Our target is a DUF6953 family protein from an unclassified Cryobacterium, with this sequence: MADKYEIAEWLMNEVRTNGPRRSYQSRLVRAMRDKFGQEWAYKNHNGNPAIDKGVLRHFGTLKDEFILWDRSDQSWRVVTPEDLERIETRKGDLQRRKEEGARLRAAYAVHVAARTN

Our starting binder is an antibody Fv, with these heavy and light chains: VH: DVQLQESGPSLVKPSQTLSLTCSVTGDGKTVDVASWIRKFPGNRLEYMGYVSYLGSTIYNPSLKSRISITRDTSKNQYYLDLNSVTTEDTATYYCANQSGDYWGQGTLVTVSA VL: DIVLTQSPATLSVTPGNSVSLSCRASQSVAFLVHWYQQKSHESPRLLIKAGYFLMSGIPSRFSGSGSGTDFTLSINSVETEDFGMYFCQQFLMYPRTFGGGTKLEIK

This is the structural model for those sequences.
């Protein structure tokens, strides 16, 4: 009998096998239900089938920077090289902003210390 | 910087449990996922498994009946237990973060009668 | 499991020459391969992330290429500190798997 960890791993491998193509949550629910049984799907607020919350929580911990979630269509996919280039550029910009801020805070601290003397 | 360090016995007898600890230290950064990897004599690497920040685990199927990877967030430590070892489990054992950019120095464990 | 086959097993090179190391996967792993270097008595060191992203602090003479099933690590003008073992790892599918390695040695 499968447990939530086994199911989460299986779902993640399904997403990863589909590569950059979108894996919609609705299709994953059906595939999971067909493979492991209906007890792993519940009805959400709108009455639609959804993945067991425990399964989905563990599925979320298997996601890394190479799996993207699209909230608007509720799908997962593997990043493309273009996605990764964008992600890595954004990290570099954020790091540069952090370093600039640290320099400004240090300069201000020196300025304040000089005035109190 | 983050540092990882493996610790535990260097000699274990066949049929016993191999138990190792990965300790994480550094200047305020935390490792939120730990992987265990081993290198056999002859330079073959095997990914053993990992434990996530929520305690979820993924194990190599070849080890699934014998392996347990756990964490103690209060100590910032991660543990490997490998049950029922044989001489074929002799290897250098490493812990690493999930992205693979931080590795411990490795610890050689010999399984011998 | 996805099997990674690295070739050649040993590569002898005179410093200053360029080399290419091959990693072939048993099925497509998209571009999701890491390259590691491991010198004697050291831990593995991540060189190339996700096929071609050079890690910080790694010399620009290292580069990665390929996708699908065929991946290459290239070292332009090999230096004496480059000798050691090189491993590829796929991380598309669980469990992650490593290649058997290529030993780069002085000719």
């Amino acid at each position: 009998m499968a447990d939530k960890y086994e199911i989460a791993e299986w779902l993640m491998n399904e997403v990863r096998t589909n590569g950059p193509r979108r894996s919609y949550q609705s299709r994953l629910v059906r595939a999971m239900r067909d493979k492991f049984g209906q007890e792993w799907a519940y009805k959400n607020h709108n009455g639609n089938p959804a993945i067991d919350k425990g399964v989905l929580r563990h599925f979320g911990t298997l996601k890394d920077e190479f799996i993207l979630w699209d909230r608007s269509d509720q799908s997962w996919r593997v990043v493309t090289p273009e996605d990764l280039e964008r992600i890595e550029t954004r990290k570099g910009d954020l790091q540069r902003r952090k370093e600039e801020g640290a320099r400004l805070r240090a300069a201000y601290a020196v300025h304040v210390a000089a005035r109190t003397n | 910087d983050v540092q990882l360090q493996e610790s535990g016995p260097s000699l274990v007898k066949p049929s016993q449990t191999l138990s190792l600890t990965c300790s994480v230290t550094g200047d305020g950064k935390t490792v939120d996922v730990a992987s265990w990897i081993r290198k056999f004599p002859g330079n073959r690497l095997e990914y053993m498994g990992y434990v996530s920040y929520l305690g979820s685990t993924i194990y190599n199927p070849s080890l699934k009946s014998r392996i347990s990877i756990t964490r103690d967030t209060s100590k910032n430590q991660y543990y490997l237990d490998l049950n029922s070892v044989t001489t074929e489990d002799t290897a250098t054992y490493y812990c690493a973060n999930q992205s693979g950019d931080y590795w411990g120095q490795g610890t050689l464990v010999t399984v011998s009668a | 499991d996805i099997v990674l086959t690295q070739s050649p097993a040993t590569l002898s090179v005179t410093p200053g020459n360029s080399v290419s190391l091959s990693c072939r996967a048993s099925q497509s792993v998209a571009f999701l391969v890491h390259w590691y270097q491991q010198k004697s008595h050291e831990s593995p060191r991540l060189l190339i992330k996700a096929g071609y992203f050079l890690m910080s602090g790694i010399p620009s003479r290292f580069s990665g290429s390929g996708s699908g099933t065929d991946f290459t690590l290239s070292i332009n003008s090999v230096e004496t500190e480059d000798f050691g073992m090189y491993f590829c790892q796929q991380f598309l599918m669980y469990p992650r798997t490593f290649g058997g390695g290529t030993k780069l040695e002085i000719k």

Binder residues carry the prefix H: or L:, and target residues have none. Numbering runs sequentially along each chain, not by an antibody scheme. Every structure and effect on binding here comes from prediction, not from the bench.

The site includes a helical stretch bearing E9, N13 and R16, and another where T61 and L62 lead into a loop with acidic D64 and E65 and aromatic F66. Further along come V78, on a strand, and helical P81, L84, E85 and E88. At the start, CDR-H2 sits around T61 and L62, while the light chain covers most of the rest. Each mutant is made from the best design so far and compared with it.

We begin with L:F31L, which is predicted to be a far weaker binder than the starting design. In CDR-L1, the phenylalanine rests against V79, T80, P81 and L84; with leucine, the model cannot place the binder reliably. Both residues are hydrophobic, so the patch seems to need the breadth of a flat ring.

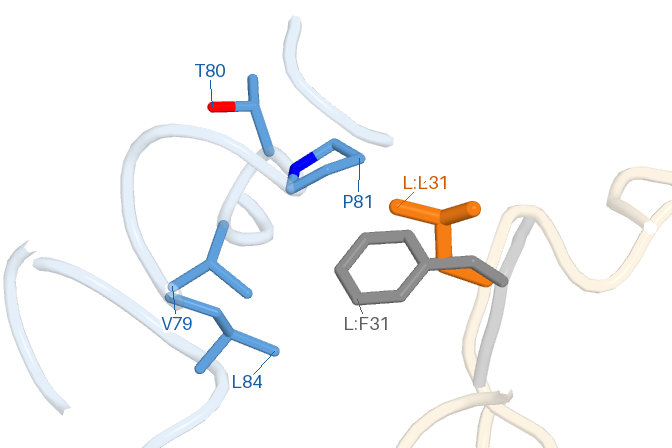
L:F31L is overlaid on the earlier pose beside V79, T80, P81 and L84, with the old side chain gray, the new one orange and target residues blue. Only one of the repeated predictions is pictured each time, with dashes for its possible hydrogen bonds; the text counts only contacts that most of the models share.

Per the model, H:I58K/L:M93R/L:Y94S severely impairs recognition of the target. Originally, H:I58 in CDR-H2 touches E9 and L62, while L:M93 and L:Y94 in CDR-L3 lie along the helix around N13 and R16. The mutant puts two charges and a small serine in their place. It has no dependable pose, and we cannot divide the blame.

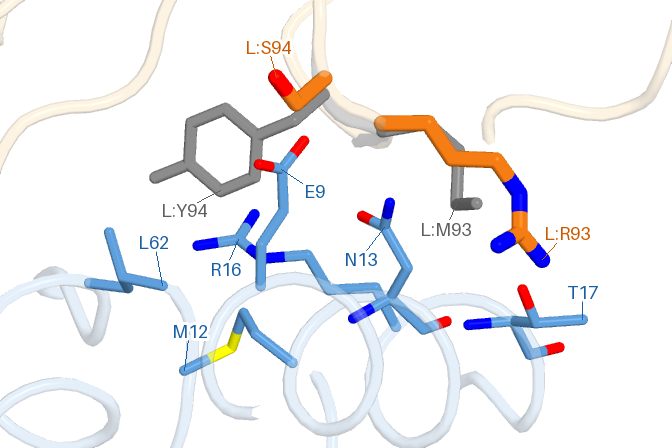
L:Y94S and L:M93R are overlaid on the earlier pose near M12, N13, R16 and T17.

When you put L:Y94M alone into the binder, predicted affinity falls sharply. The tyrosine leans on M12 and R16 and hydrogen bonds to the backbone of L62, while its own backbone bonds to N13. Methionine offers neither ring nor hydroxyl, which may be why no convincing complex emerges.

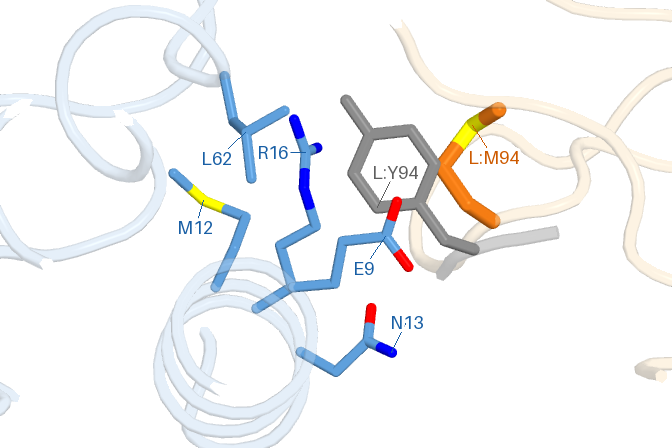
L:Y94M is shown with E9, M12, N13, R16 and L62.

The H:L54A/H:I58N/L:Y94S mutant is computed to bind far more weakly, and its placement is uncertain. It trims the CDR-H2 leucine that lies against R57 and T61, makes a neighbor of L62 polar, and again removes the tyrosine. Lost packing is a plausible cause, but it could be at any of the three.

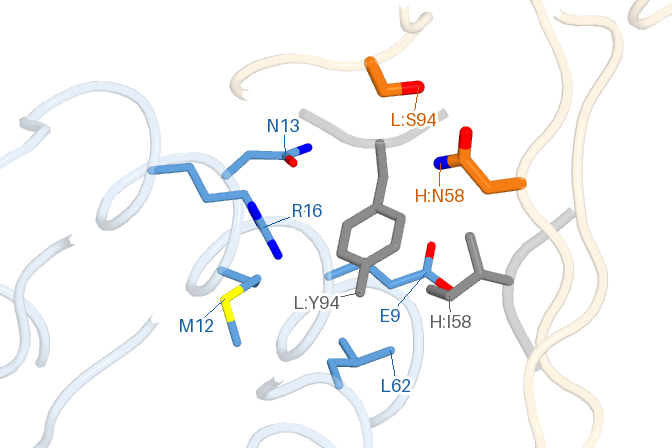
L:Y94S and H:I58N appear among E9, M12, N13, R16 and L62.

According to the model, H:S56M/H:I58N/L:F53L greatly weakens recognition. H:S56, in CDR-H2, nestles against Y5 and H58 and hydrogen bonds to H58 and T61. L:F53, in CDR-L2, covers L84, E85 and E88. We give up a hydroxyl, a ring and the isoleucine beside L62 together, with no trustworthy structure to show which matters.

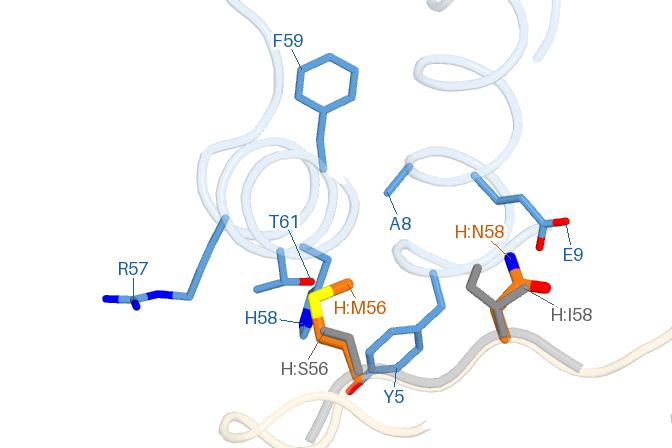
H:S56M and H:I58N are superimposed on the earlier pose near Y5, E9, H58 and T61.

Put in H:S56H by itself, and expected affinity drops steeply. The model finds no clear way to seat this mutant. The serine fits close to Y5, H58 and T61, so a reasonable inference is that an imidazole ring is too bulky there.

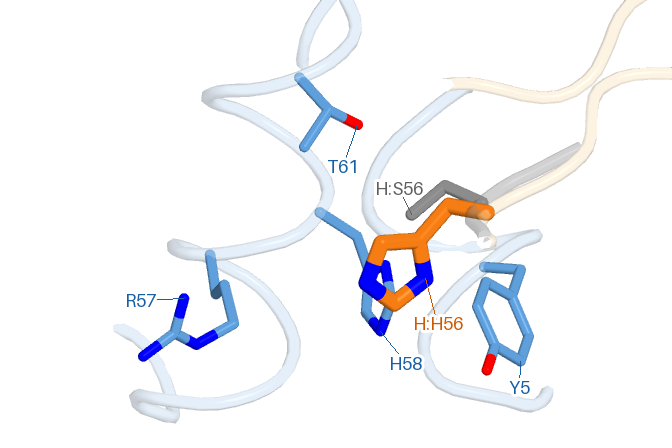
H:S56H is laid onto the earlier pose beside Y5, R57, H58 and T61.

The H:Y50L/H:L54F/L:A50R mutant is a much weaker binder in the prediction, with no settled pose. In CDR-H2, H:Y50 originally touches L62, and H:L54 touches R57 and T61. In CDR-L2, little L:A50 sits against F66. A long, charged arginine could be awkward beside that ring, though this mutant does not isolate it.

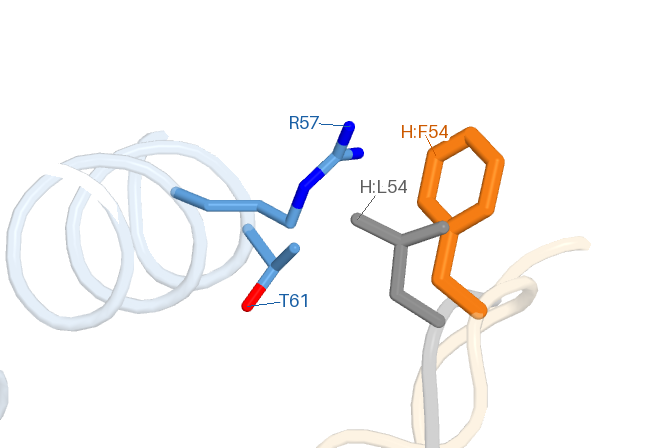
H:L54F is overlaid on the earlier pose next to R57 and T61.

Per the model, H:L54G badly impairs recognition and leaves the binder's position unresolved. Glycine has no side chain to lay against R57 and T61, and it also makes a backbone more flexible. The cost may therefore lie in the shape of the loop as much as in lost contact.

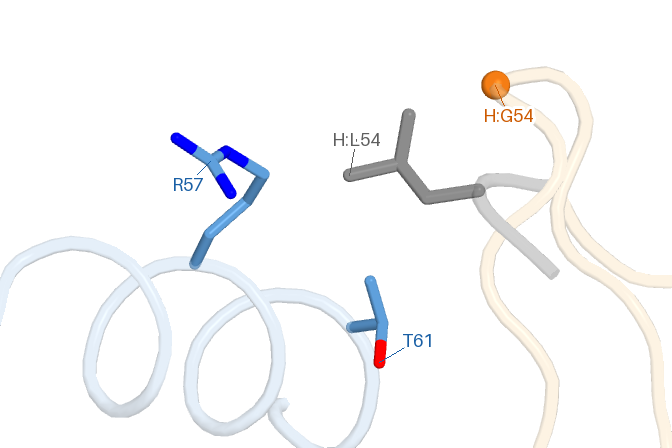
H:L54G is shown beside R57 and T61.

When you introduce H:S56T, predicted affinity falls. Threonine keeps the hydrogen bonds to H58 and T61, but touches L62 instead of Y5, and elsewhere L:M93 loses contact with R16. Even one extra methyl group seems to disturb the fit. We stay with the starting design.

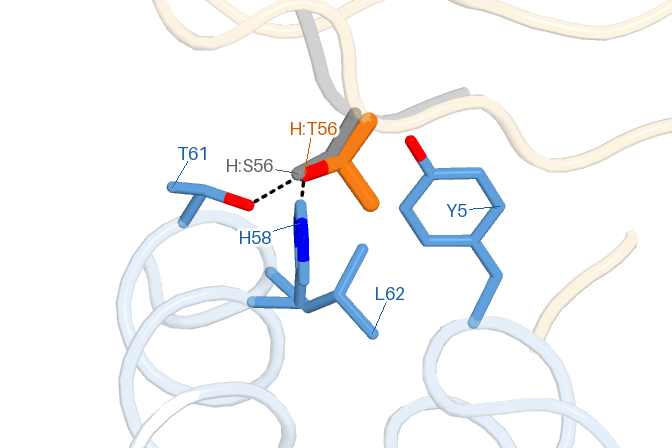
H:S56T appears with Y5, H58, T61 and L62.

The L:F91V mutant is predicted to be a stronger binder. This CDR-L3 position touches F66 both before and after. Its backbone hydrogen bond to R16 disappears, but L:H34 now reaches F66 as well. Perhaps the smaller hydrophobic side chain lets the target's ring settle further into the light chain. We carry L:F91V forward.

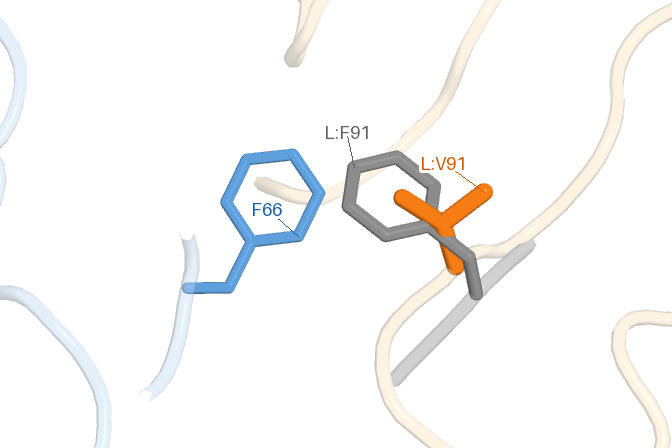
L:F91V is shown at F66, with the old binder laid onto the new pose.

In the model, L:A30L enhances recognition of the target. The CDR-L1 alanine touches only Y108; leucine keeps that contact and extends to V78. Covering more nonpolar surface is the likely benefit. This substitution joins L:F91V in the best design so far.

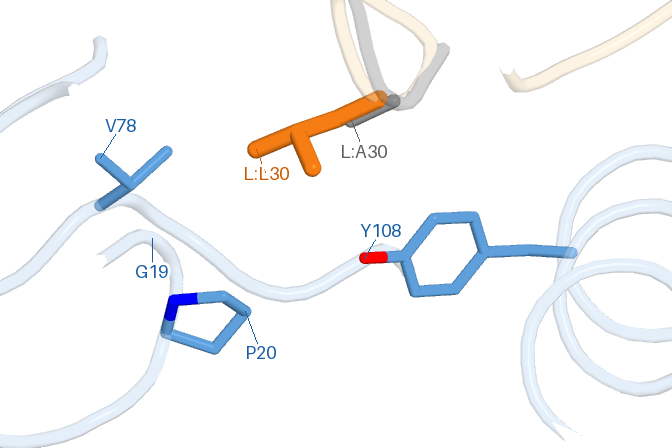
L:A30L sits among G19, P20, V78 and Y108.

Add L:L32R to that design, and computed affinity plunges. The leucine, also in CDR-L1, is another partner of F66, and with arginine there is no reliable pose. Presumably the charge is hard to bury in this hydrophobic cluster, even with acidic D64 nearby.

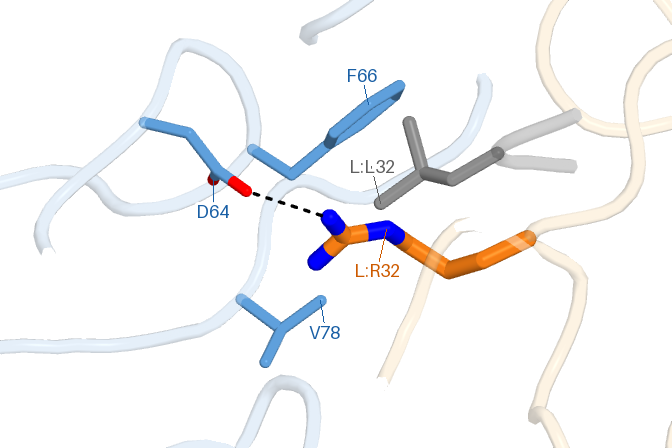
L:L32R is shown with D64, F66 and V78.

The H:Y50N/H:L54K/H:G55R mutant is about equal to the best design so far in predicted binding. H:N50 lets go of L62, H:K54 keeps only T61, and H:R55 finds no lasting partner where glycine grazed Y5. Neighboring CDR-H2 residues lose contacts with T61, hydrogen bonds included, while L:Y94 gains packing against E9 and L62. Gains and losses may cancel, and these substitutions are not kept.

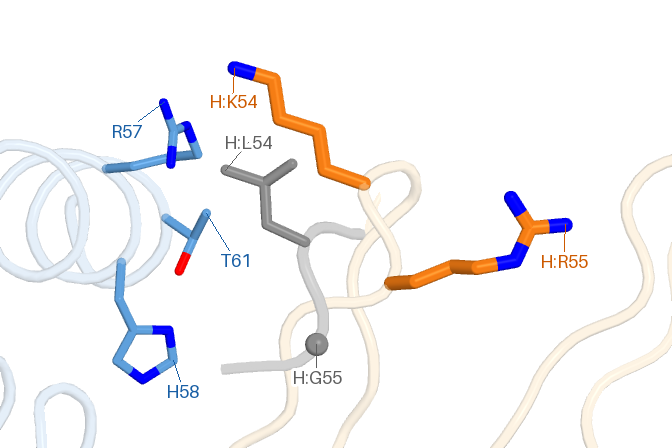
H:L54K and H:G55R appear near R57, H58 and T61.

Per the model, H:L54E/H:I58R/L:Y52K leaves recognition roughly intact. The binder shifts, and H:R58 forms a salt bridge with E9 while still touching L62. However, H:E54 comes away from the target, and L:K52 in CDR-L2 only brushes P81 and E85, where tyrosine lay against R103 and L104. Other CDR-H2 contacts with T61 and L62 are lost, though H:S56 gains one with T61. Any benefit from the salt bridge seems to be offset, and we leave this mutant behind.

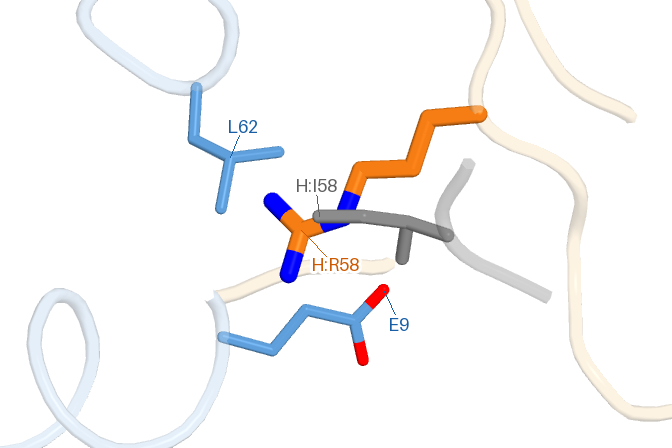
H:I58R is shown with E9 and L62.

When you put L:S56I into the binder, predicted affinity holds. This CDR-L2 serine only skims the target's R96, and isoleucine makes no consistent contact. The position looks too peripheral to matter much, and the serine stays.

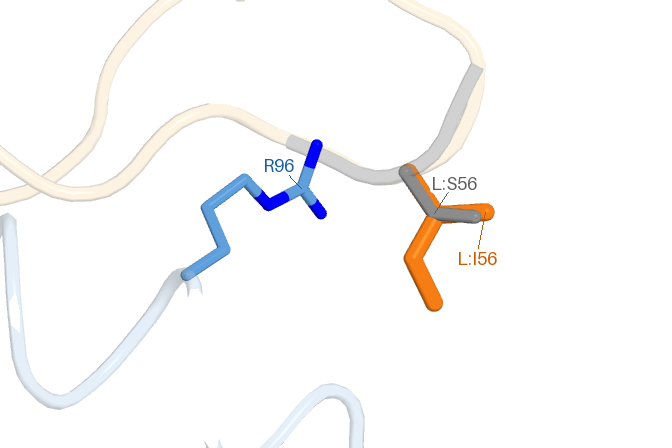
L:S56I is shown with the target's R96.

The H:S52K/H:S56A/H:I58R mutant is modelled as a stronger binder, in a shifted pose. Where H:S52 hydrogen bonds to T61, the longer lysine bonds to the backbone of both T61 and K63. H:A56 gives up the serine's hydrogen bonds and rests on T61. H:R58 lies against E9 and L62, this time without a salt bridge. H:Y50, H:Y53 and H:L54 lose contacts, while L:R96 gains a salt bridge to E65. Lysine suits the exposed carbonyls at the end of a helix, which may help, but the credit belongs to the set. We keep all three.

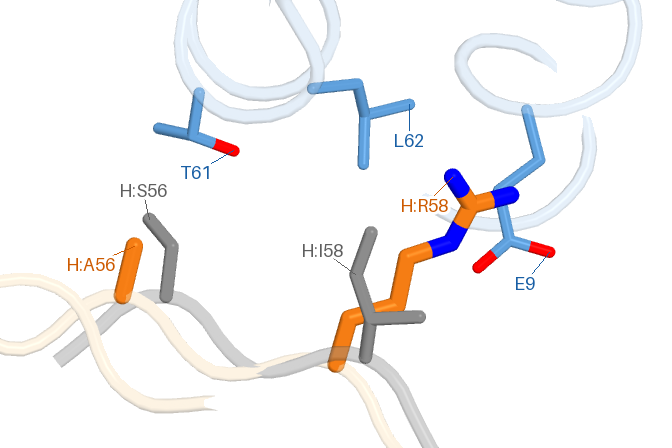
H:S56A and H:I58R appear with E9, T61 and L62, with the old binder laid onto the new pose.

By the model's account, L:R96E leaves recognition about the same. The CDR-L3 arginine's salt bridges to D64 and E65 vanish, and the glutamate puts a negative charge near D64. L:K49 picks up a salt bridge to E65, which may compensate, but the contacts do not fully explain this tolerance. The arginine stays.

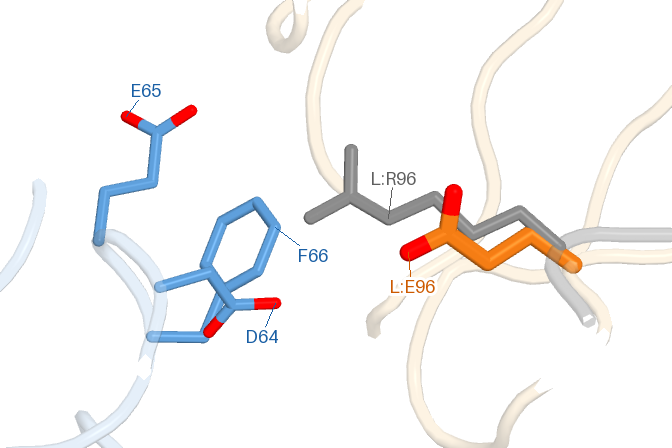
L:R96E is shown beside D64, E65 and F66.

The best design overall thus carries H:S52K/H:S56A/H:I58R/L:A30L/L:F91V. It is predicted to bind far better than the start, through a confidently modelled interface.

Here is its sequence: VH: DVQLQESGPSLVKPSQTLSLTCSVTGDGKTVDVASWIRKFPGNRLEYMGYVKYLGATRYNPSLKSRISITRDTSKNQYYLDLNSVTTEDTATYYCANQSGDYWGQGTLVTVSA VL: DIVLTQSPATLSVTPGNSVSLSCRASQSVLFLVHWYQQKSHESPRLLIKAGYFLMSGIPSRFSGSGSGTDFTLSINSVETEDFGMYFCQQVLMYPRTFGGGTKLEIK

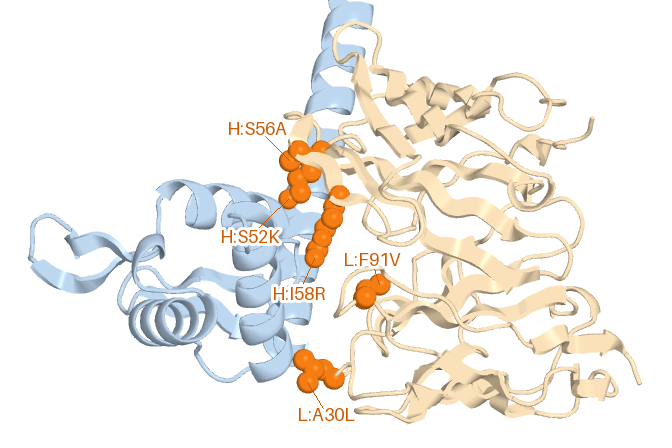
The whole final complex shows the target in pale blue, the binder in pale orange, and side chains that differ from the start as orange spheres.

So what does this target want? On the light chain, the predictions favor hydrophobic side chains of well-matched size: compact L:V91 and uncharged L:L32 around F66, leucine at L:30 reaching V78, and a ring at L:31 against V79 through P81 and L84. L:F53 covers L84 and E85, and L:L92 and L:M93 hold R16, though none of these is tested alone. Tyrosine at L:94 looks worth keeping, since every mutant without it fares much worse, even though it is not among the final pose's steady contacts.

On the heavy chain, the predictions favor a combination: H:K52 reaching the backbone of T61 and K63, small H:A56 against T61, and H:R58 along E9 and L62. They argue against bulk at H:56, glycine at H:54 and arginine at L:32. And they advise against judging a design by its salt bridges, which come and go here with little change in predicted binding.